# Fitting a helical minibinder to shikimate kinase

Shikimate kinase from Micrococcales presented a mixed chemical problem. The site combined hydrophobic patches, acidic and basic side chains, and glycine-rich loops with exposed backbone. A binder had to cover the nonpolar surfaces while supplying partners for the polar groups it screened from water.

The target sequence was: MTSADSRPLVVLVGPPGAGKSTVGSALAKRLAAPYQDLDEHIVAAAGSSIPQIFESHGEPHFRQLEAEALVLALTANGGVLALGGGAPIPERNRAALAEYAERGGTIVFLDLNVDVAVKRLGSSNTNRPLLAGDTRARFRALAEERRSAYESVATVTIDTSRLTPHQIAERIAQHVAARESDSRS

The starting binder, with 67 residues in three helices, was: MSKKERSELLKELFRLLAEIIENNKDKDPAFFIVFRLIEWVEDNDFSDSDVKDLKRLIKKIKKKVKK

This is the structural model for those sequences.
């Protein structure tokens, strides 16, 4: 029954700082299923690290590897799949996600306020924030553009701003259970 | 990777991002690469060899940006 059959049960999208890996791990435990990050698939396919891919071949090649890894991951490996924040941006990736959703897949947008995301990333260094003024504004603009892509692919949006990772995982698990009940009828 | 290592890597990447913007190169592919690396470091764990690769790439981007 997991099988639809080998496809992910849940795909997680969202900005940095939204907690994709923490929520994903907690959700995978609740579903008794594996947790996977698309970046791990990219590394395995390339035989080299993310920095090596960028260094040797540049961003367009990384995007090609990402698109290929996404198609494979969406057709195999049940469980919880987290995507890098840029993965839903390219048109072909959005098309692959739309097909997965049309065939009953669940795509969760972990919605985090853009200003909170930017602040969290910019203050990860406790000495002093490196994202201020123009730098912060430009980082926020990029994150805001990506929000539109997340919204466009999502089948479910969860506002994460006031929920713990466990509460978020529980809500997603409840959504998945409800969909399984509906598909049986 | 330790929380301390992650923090130091993020510090280096944010410093580099600020440098790119200060040099008016935020439309250069380097800006988007650094942004993607920040996402990667924030959301993942990785090996000591991944860290070496990342630091090597940071150095190369810094040279290109300061050009």
């Amino acid at each position: 029954m997991t099988s639809a059959d080998s496809r992910p049960l849940v795909v997680l999208v969202g900005p940095p700082g939204a907690g994709k890996s923490t929520v994903g791990s907690a959700l995978a435990k609740r579903l008794a299923a594996p947790y996977q990050d698309l970046d791990e698939h990219i590394v395995a396919a390339a035989g080299s690290s993310i920095p090596q891919i960028f260094e040797s071949h540049g961003e367009p090649h990384f995007r090609q590897l990402e698109a290929e890894a996404l198609v494979l991951a969406l057709t195999a490996n049940g469980g919880v799949l987290a995507l890098g924040g840029g993965a839903p941006i390219p048109e072909r990736n959005r098309a692959a996600l739309a097909e997965y959703a049309e065939r009953g897949g669940t795509i969760v947008f972990l919605d985090l306020n853009v200003d909170v995301a930017v602040k969290r990333l910019g203050s990860s260094n406790t000495n002093r924030p490196l994202l201020a003024g123009d730098t912060r504004a430009r980082f926020r603009a990029l994150a805001e553009e990506r929000r539109s892509a997340y919204e466009s692919v999502a089948t479910v949006t969860i506002d994460t701003s006031r929920l713990t990772p466990h509460q978020i995982a529980e809500r997603i698990a409840q959504h998945v259970a409800a969909r399984e009940s509906d598909s049986r009828s | 990777m330790s929380k301390k290592e992650r923090s130091e890597l993020l510090k280096e990447l944010f410093r580099l991002l600020a440098e790119i913007i200060e040099n008016n190169k935020d439309k250069d592919p380097a800006f988007f690469i650094v942004f993607r690396l920040i996402e990667w470091v924030e959301d993942n764990d990785f090996s000591d060899s991944d860290v070496k690769d990342l630091k090597r790439l940071i150095k190369k981007i810094k040279k290109k940006v300061k050009k």

All structures and outcomes below came from a structural model, so they are plausible predictions that no experiment has checked. Each variant was compared with the baseline, the best design up to that point.

## Binder helices 1 and 2

Replacing K with S at position 11 left the predicted likelihood of binding about the same. Both side chains, on helix 1, only grazed target L130, so there was apparently little to lose. The baseline kept K11.

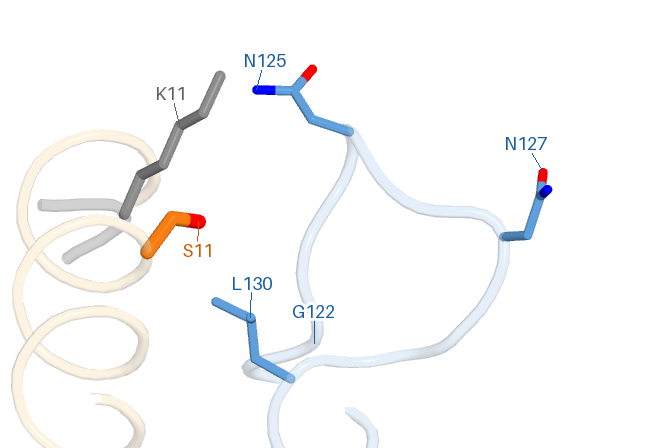
K to S at binder position 11, with the old side chain gray, the new one orange, and target G122, N125, N127 and L130 blue. Only one of the repeated predictions is pictured each time, with dashes for its possible hydrogen bonds; only those that persist from model to model count as bonds in the text.

The next variant combined I to T at position 38 with D to E at position 43, and was more likely to bind, by the model. On helix 2, I38 had brushed target L121, whereas threonine found no lasting partner. D43 had only skimmed target K20, S21 and D37, while the longer glutamate settled against K20. Better reach toward that lysine could explain the gain, but neither replacement was tested alone. Both entered the baseline.

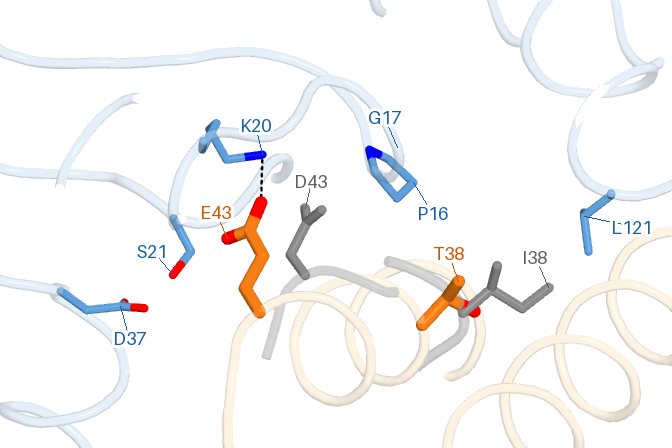
I to T at position 38 and D to E at position 43, with target K20, S21, D37 and L121.

With W to Y at position 40, the model made binding less likely. Tyrosine met the same target residues as tryptophan, D39, I50 and P51, although binder R56 lost its packing against target E55. The larger indole ring probably covered this patch more fully, and W40 stayed.

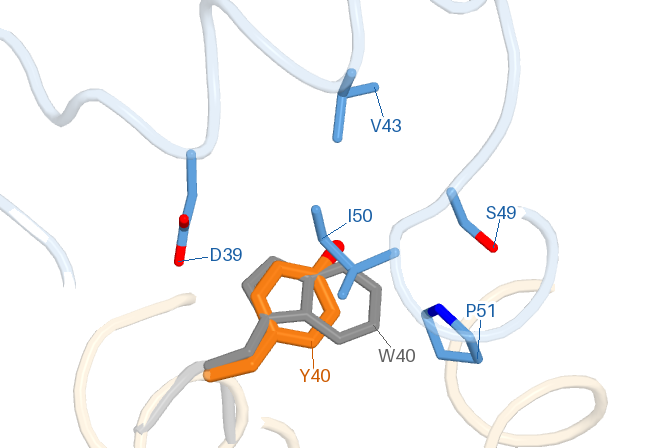
W to Y at position 40, with target D39, I50 and P51.

Changing R to E at position 36 also lowered the modelled chance of binding. Arginine had formed salt bridges with target D39 and E66 while lying against F54 and F62. Glutamate kept the F54 contact and paired with target R63 and R146 instead. These new bridges apparently could not replace arginine's combination of charge pairing and aromatic contact, so R36 was retained.

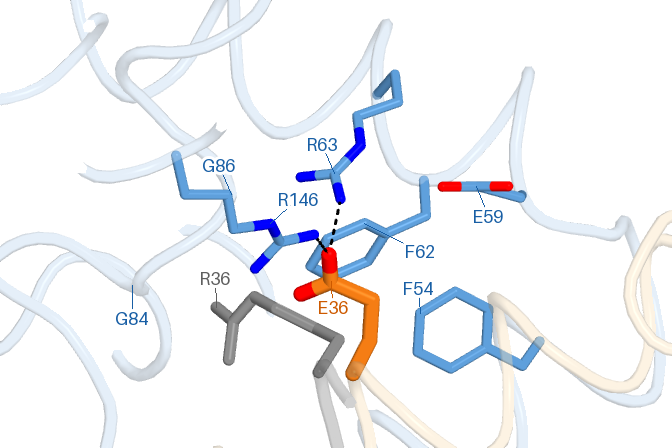
R to E at position 36, with target F54, F62, R63 and R146.

## The target's glycine-rich loops

E to D at position 39 gave a variant that the model rated more likely to bind. Glutamate had rested against target P16 and G85, hydrogen bonding to the G85 backbone. Aspartate preserved these interactions, added contact with target G84 and formed a salt bridge with K20. Nearby, binder R36 reached target G84 and binder E43 bonded to the K20 backbone, while binder E42 lost contact with P16.

The shorter acid seemed to fit better between the loops, enough to offset its closeness to the target's own negatively charged D39. This variant became the baseline.

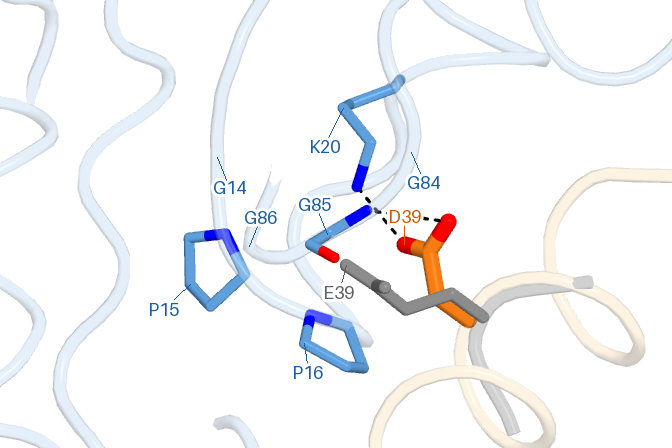
E to D at position 39, with target P16, K20, G84 and G85.

## Helix 2 and the loop before it

F to Y at position 32 made no clear difference to predicted binding. Phenylalanine had lain against target F54, E59, F62 and R63, and tyrosine kept all but F62. Binder E22 gained a hydrogen bond to target T135, and binder F31 took over from F35 against target R146. The hydroxyl seemed to bring no net benefit, and F32 remained.

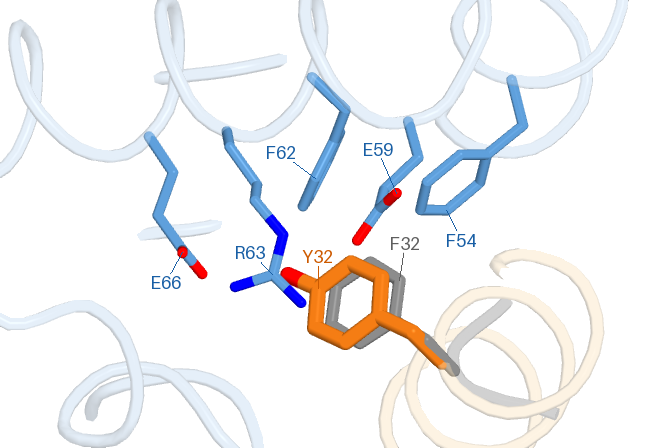
F to Y at position 32, with target F54, E59, F62 and R63.

After D to W at position 26, the design was about as likely to bind as before, by the model. This loop aspartate had formed a salt bridge with target R138 and touched L142. Tryptophan leaned on both, but the bridge disappeared, as did a backbone hydrogen bond between binder I21 and R138. Added surface may have balanced the polar losses. The replacement was not kept.

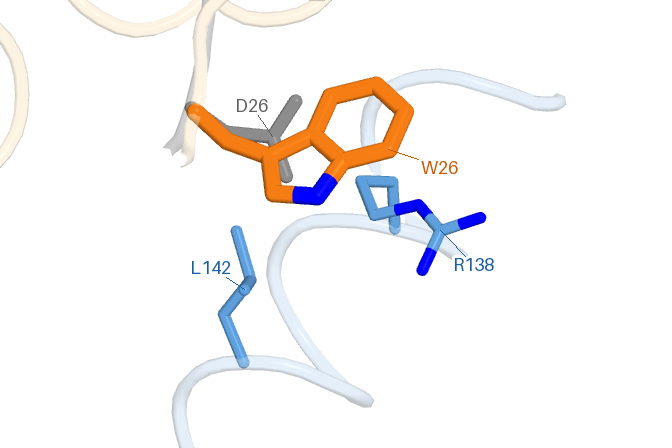
D to W at position 26, with target R138 and L142.

The replacement of L with Y at position 37 made binding far less likely in the model. Leucine had nestled against target P51 and F54. The variant could not be placed reliably on the target, leaving its contacts unknown, but a long, rigid ring plausibly overfilled the space. L37 stayed.

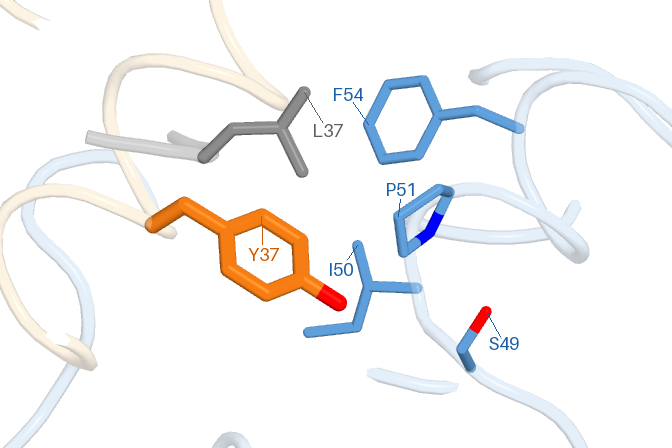
L to Y at position 37, with target P51 and F54.

## The flanks of the interface

A to I at position 18 left the computed prospects of binding essentially unchanged. Alanine, on helix 1, had only lightly met target L130, L131 and T135. Isoleucine made firmer contact with both leucines, and the contacts did not explain why this brought no gain. A18 was retained.

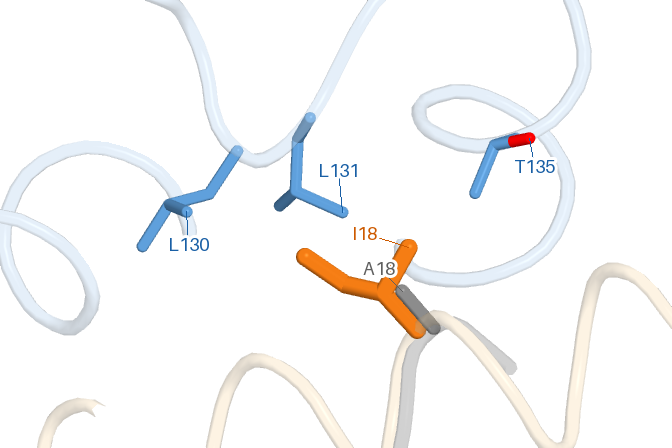
A to I at position 18, with target L130, L131 and T135.

For F to W at position 32, the model found binding neither more nor less likely. Tryptophan touched target F54, E59, F62 and R63, just as phenylalanine had. Together with the tyrosine variant, this suggested that the patch accepted aromatic rings of different sizes. The baseline stood.

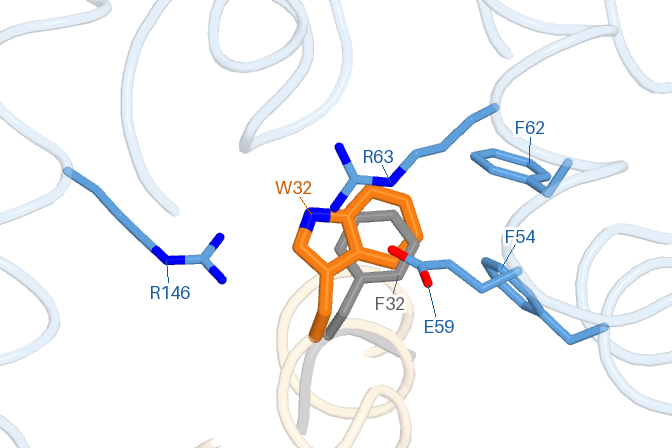
F to W at position 32, with target F54, E59, F62 and R63.

D to S at position 26 was likewise neutral for predicted binding. Serine stayed against target L142 but gave up the salt bridge with R138. Since tryptophan had also lost it without penalty, the bridge probably contributed little, as is common for ion pairs exposed to water. D26 remained.

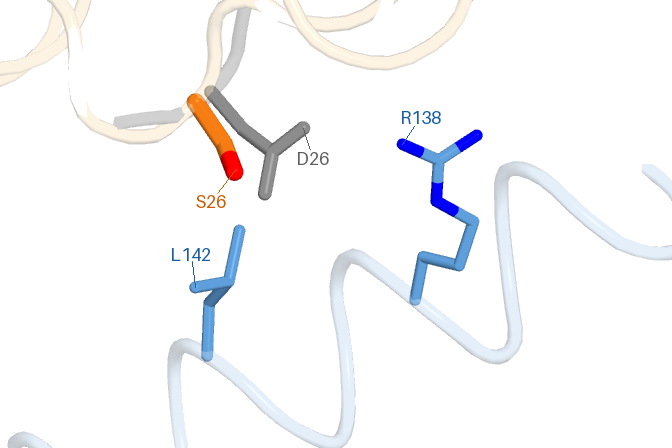
D to S at position 26, with target R138 and L142.

A variant with L to K at position 10 matched the baseline in its modelled chance of binding. Leucine had contacted target L121, whereas lysine had no consistent partner. Binder F14 gained contact with target G122 and binder E43 a hydrogen bond to target S21, while binder E42 lost its hold on target G17. These shifts may have cancelled out, and L10 was kept.

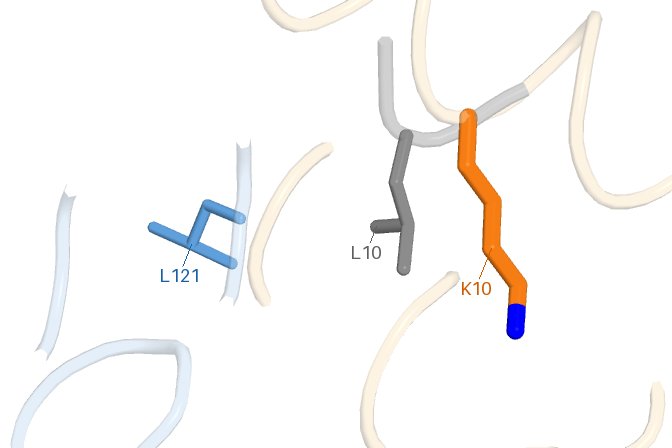
L to K at position 10, with target L121.

## Helix 3 and positions across the interface

Pairing A to K at position 18 with D to V at position 53 left binding about equally likely, by the model. Lysine reached target L131 more firmly than alanine had, but brought its positive charge near target R128. On helix 3, valine lost aspartate's hydrogen bond to target S49, kept contact with P51 and Q52, and added E55.

Among other shifts, binder E42 gained a salt bridge with target R120, and binder E43 lost its packing against target K20. The separate effects could not be resolved, and neither replacement was adopted.

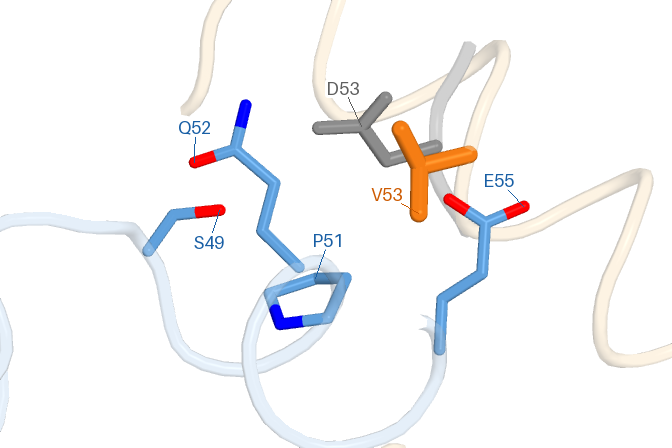
D to V at position 53, with target S49, P51, Q52 and E55.

E to Q at position 42 together with L to R at position 57 sharply reduced the predicted likelihood of binding. E42 had touched target G17 and L121 and hydrogen bonded to the G17 backbone, while L57 had lain against target P51 and E55. No trustworthy arrangement of the new complex emerged. Placing a large charged group against the proline may have been costly, but the glutamine could also have contributed. Both were discarded.

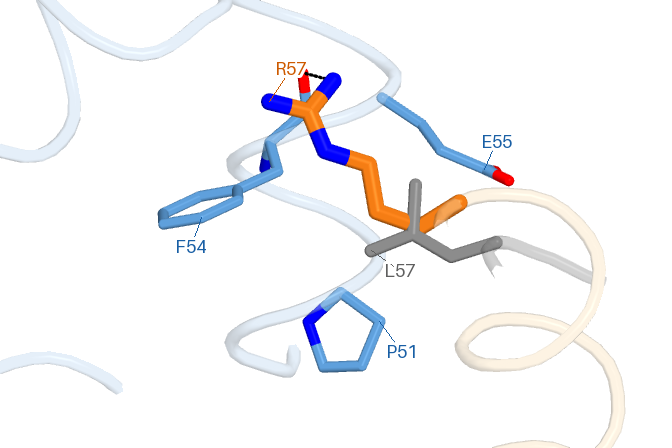
L to R at position 57, with target P51, F54 and E55.

## Around target P16 and F139

The combination of I to L at position 21 and F to E at position 35 produced no appreciable change in modelled binding. Leucine kept isoleucine's contacts with target R138 and F139 but lost T135 and L142. At position 35, ring contacts with target P16, F139 and R146 gave way to a salt bridge with R146. Binder F14 and E42 also engaged target R120, and binder A18 met target L121. The new interactions perhaps compensated for lost hydrophobic contact. Neither replacement was carried forward.

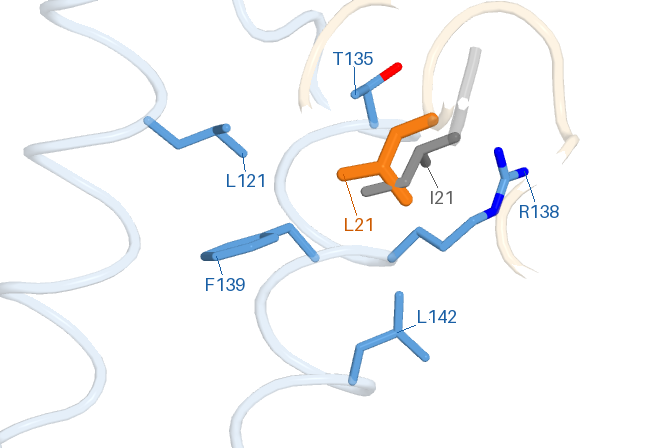
I to L at position 21, with target T135, R138, F139 and L142.

With E to Y at position 42, the design became more likely to bind, by the model. Tyrosine gave up glutamate's hydrogen bond to the target G17 backbone and its contact with L121, and lay against P16 and G17. Aromatic rings often sit well on proline and glycine, which may explain the gain. Binder E22 and D53 also formed hydrogen bonds with target T135 and Q52, respectively, and binder F31 reached target R146. Y42 joined the baseline.

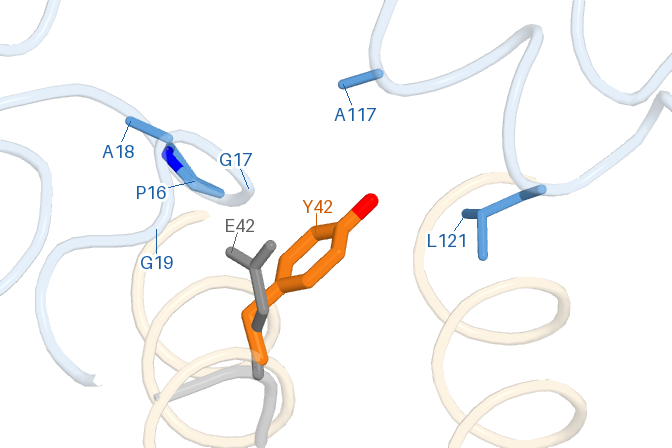
E to Y at position 42, with target P16, G17 and L121.

Exchanging F for Y at position 14 left the predicted chance of binding about level. Both rings contacted target V118, L121 and F139, so the hydroxyl appeared to be merely tolerated. Elsewhere, binder L54 lost contact with target P51. F14 stayed.

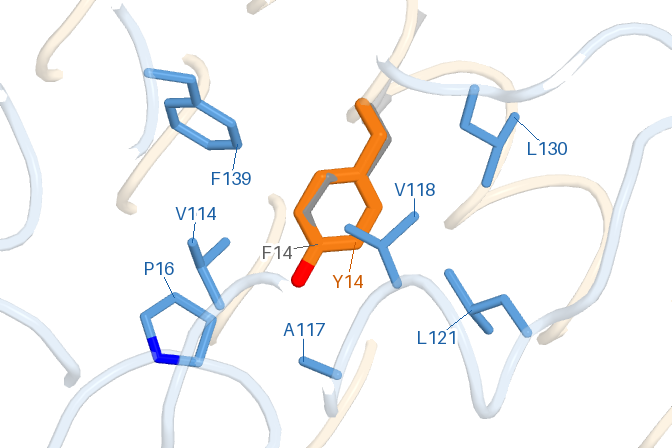
F to Y at position 14, with target V118, L121 and F139.

## The interface as a whole

The best design carried T38, D39, Y42 and E43, all on helix 2, and the model judged it far more likely to bind than the starting binder.

Its sequence was: MSKKERSELLKELFRLLAEIIENNKDKDPAFFIVFRLTDWVYENDFSDSDVKDLKRLIKKIKKKVKK

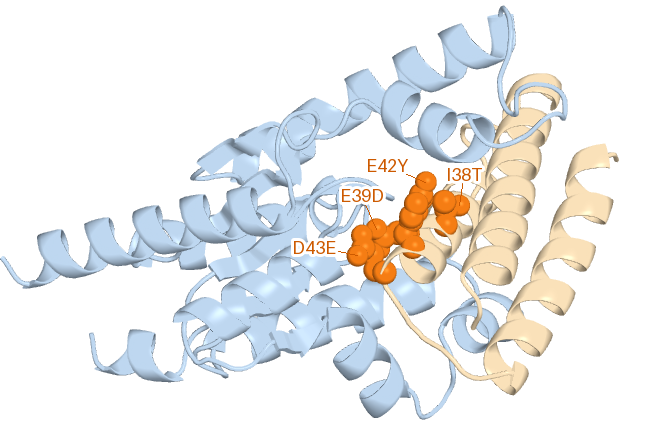
The final complex, with the target pale blue, the binder pale orange and the side chains that differ from the start as orange spheres.

At the target's glycine-rich loops, the predictions favored a short acid at binder position 39, near target K20 and G85, and tyrosine at 42, against target P16 and G17. Binder E43 also paired with K20, although it was only ever introduced together with T38. Elsewhere on helix 2, they favored arginine at 36 for target D39 and E66, leucine at 37 for target P51 and F54, and tryptophan at 40 for target I50 and P51.

Hydrophobic binder residues F14, I21, F32 and L57 supported this core, with any of the aromatic rings tried serving at 14 and 32. Positions 10, 11, 18 and 26 tolerated change without predicted gain. The predictions argued against an acid at 36, a bulky ring at 37, a smaller ring at 40, and glutamine at 42 combined with arginine at 57.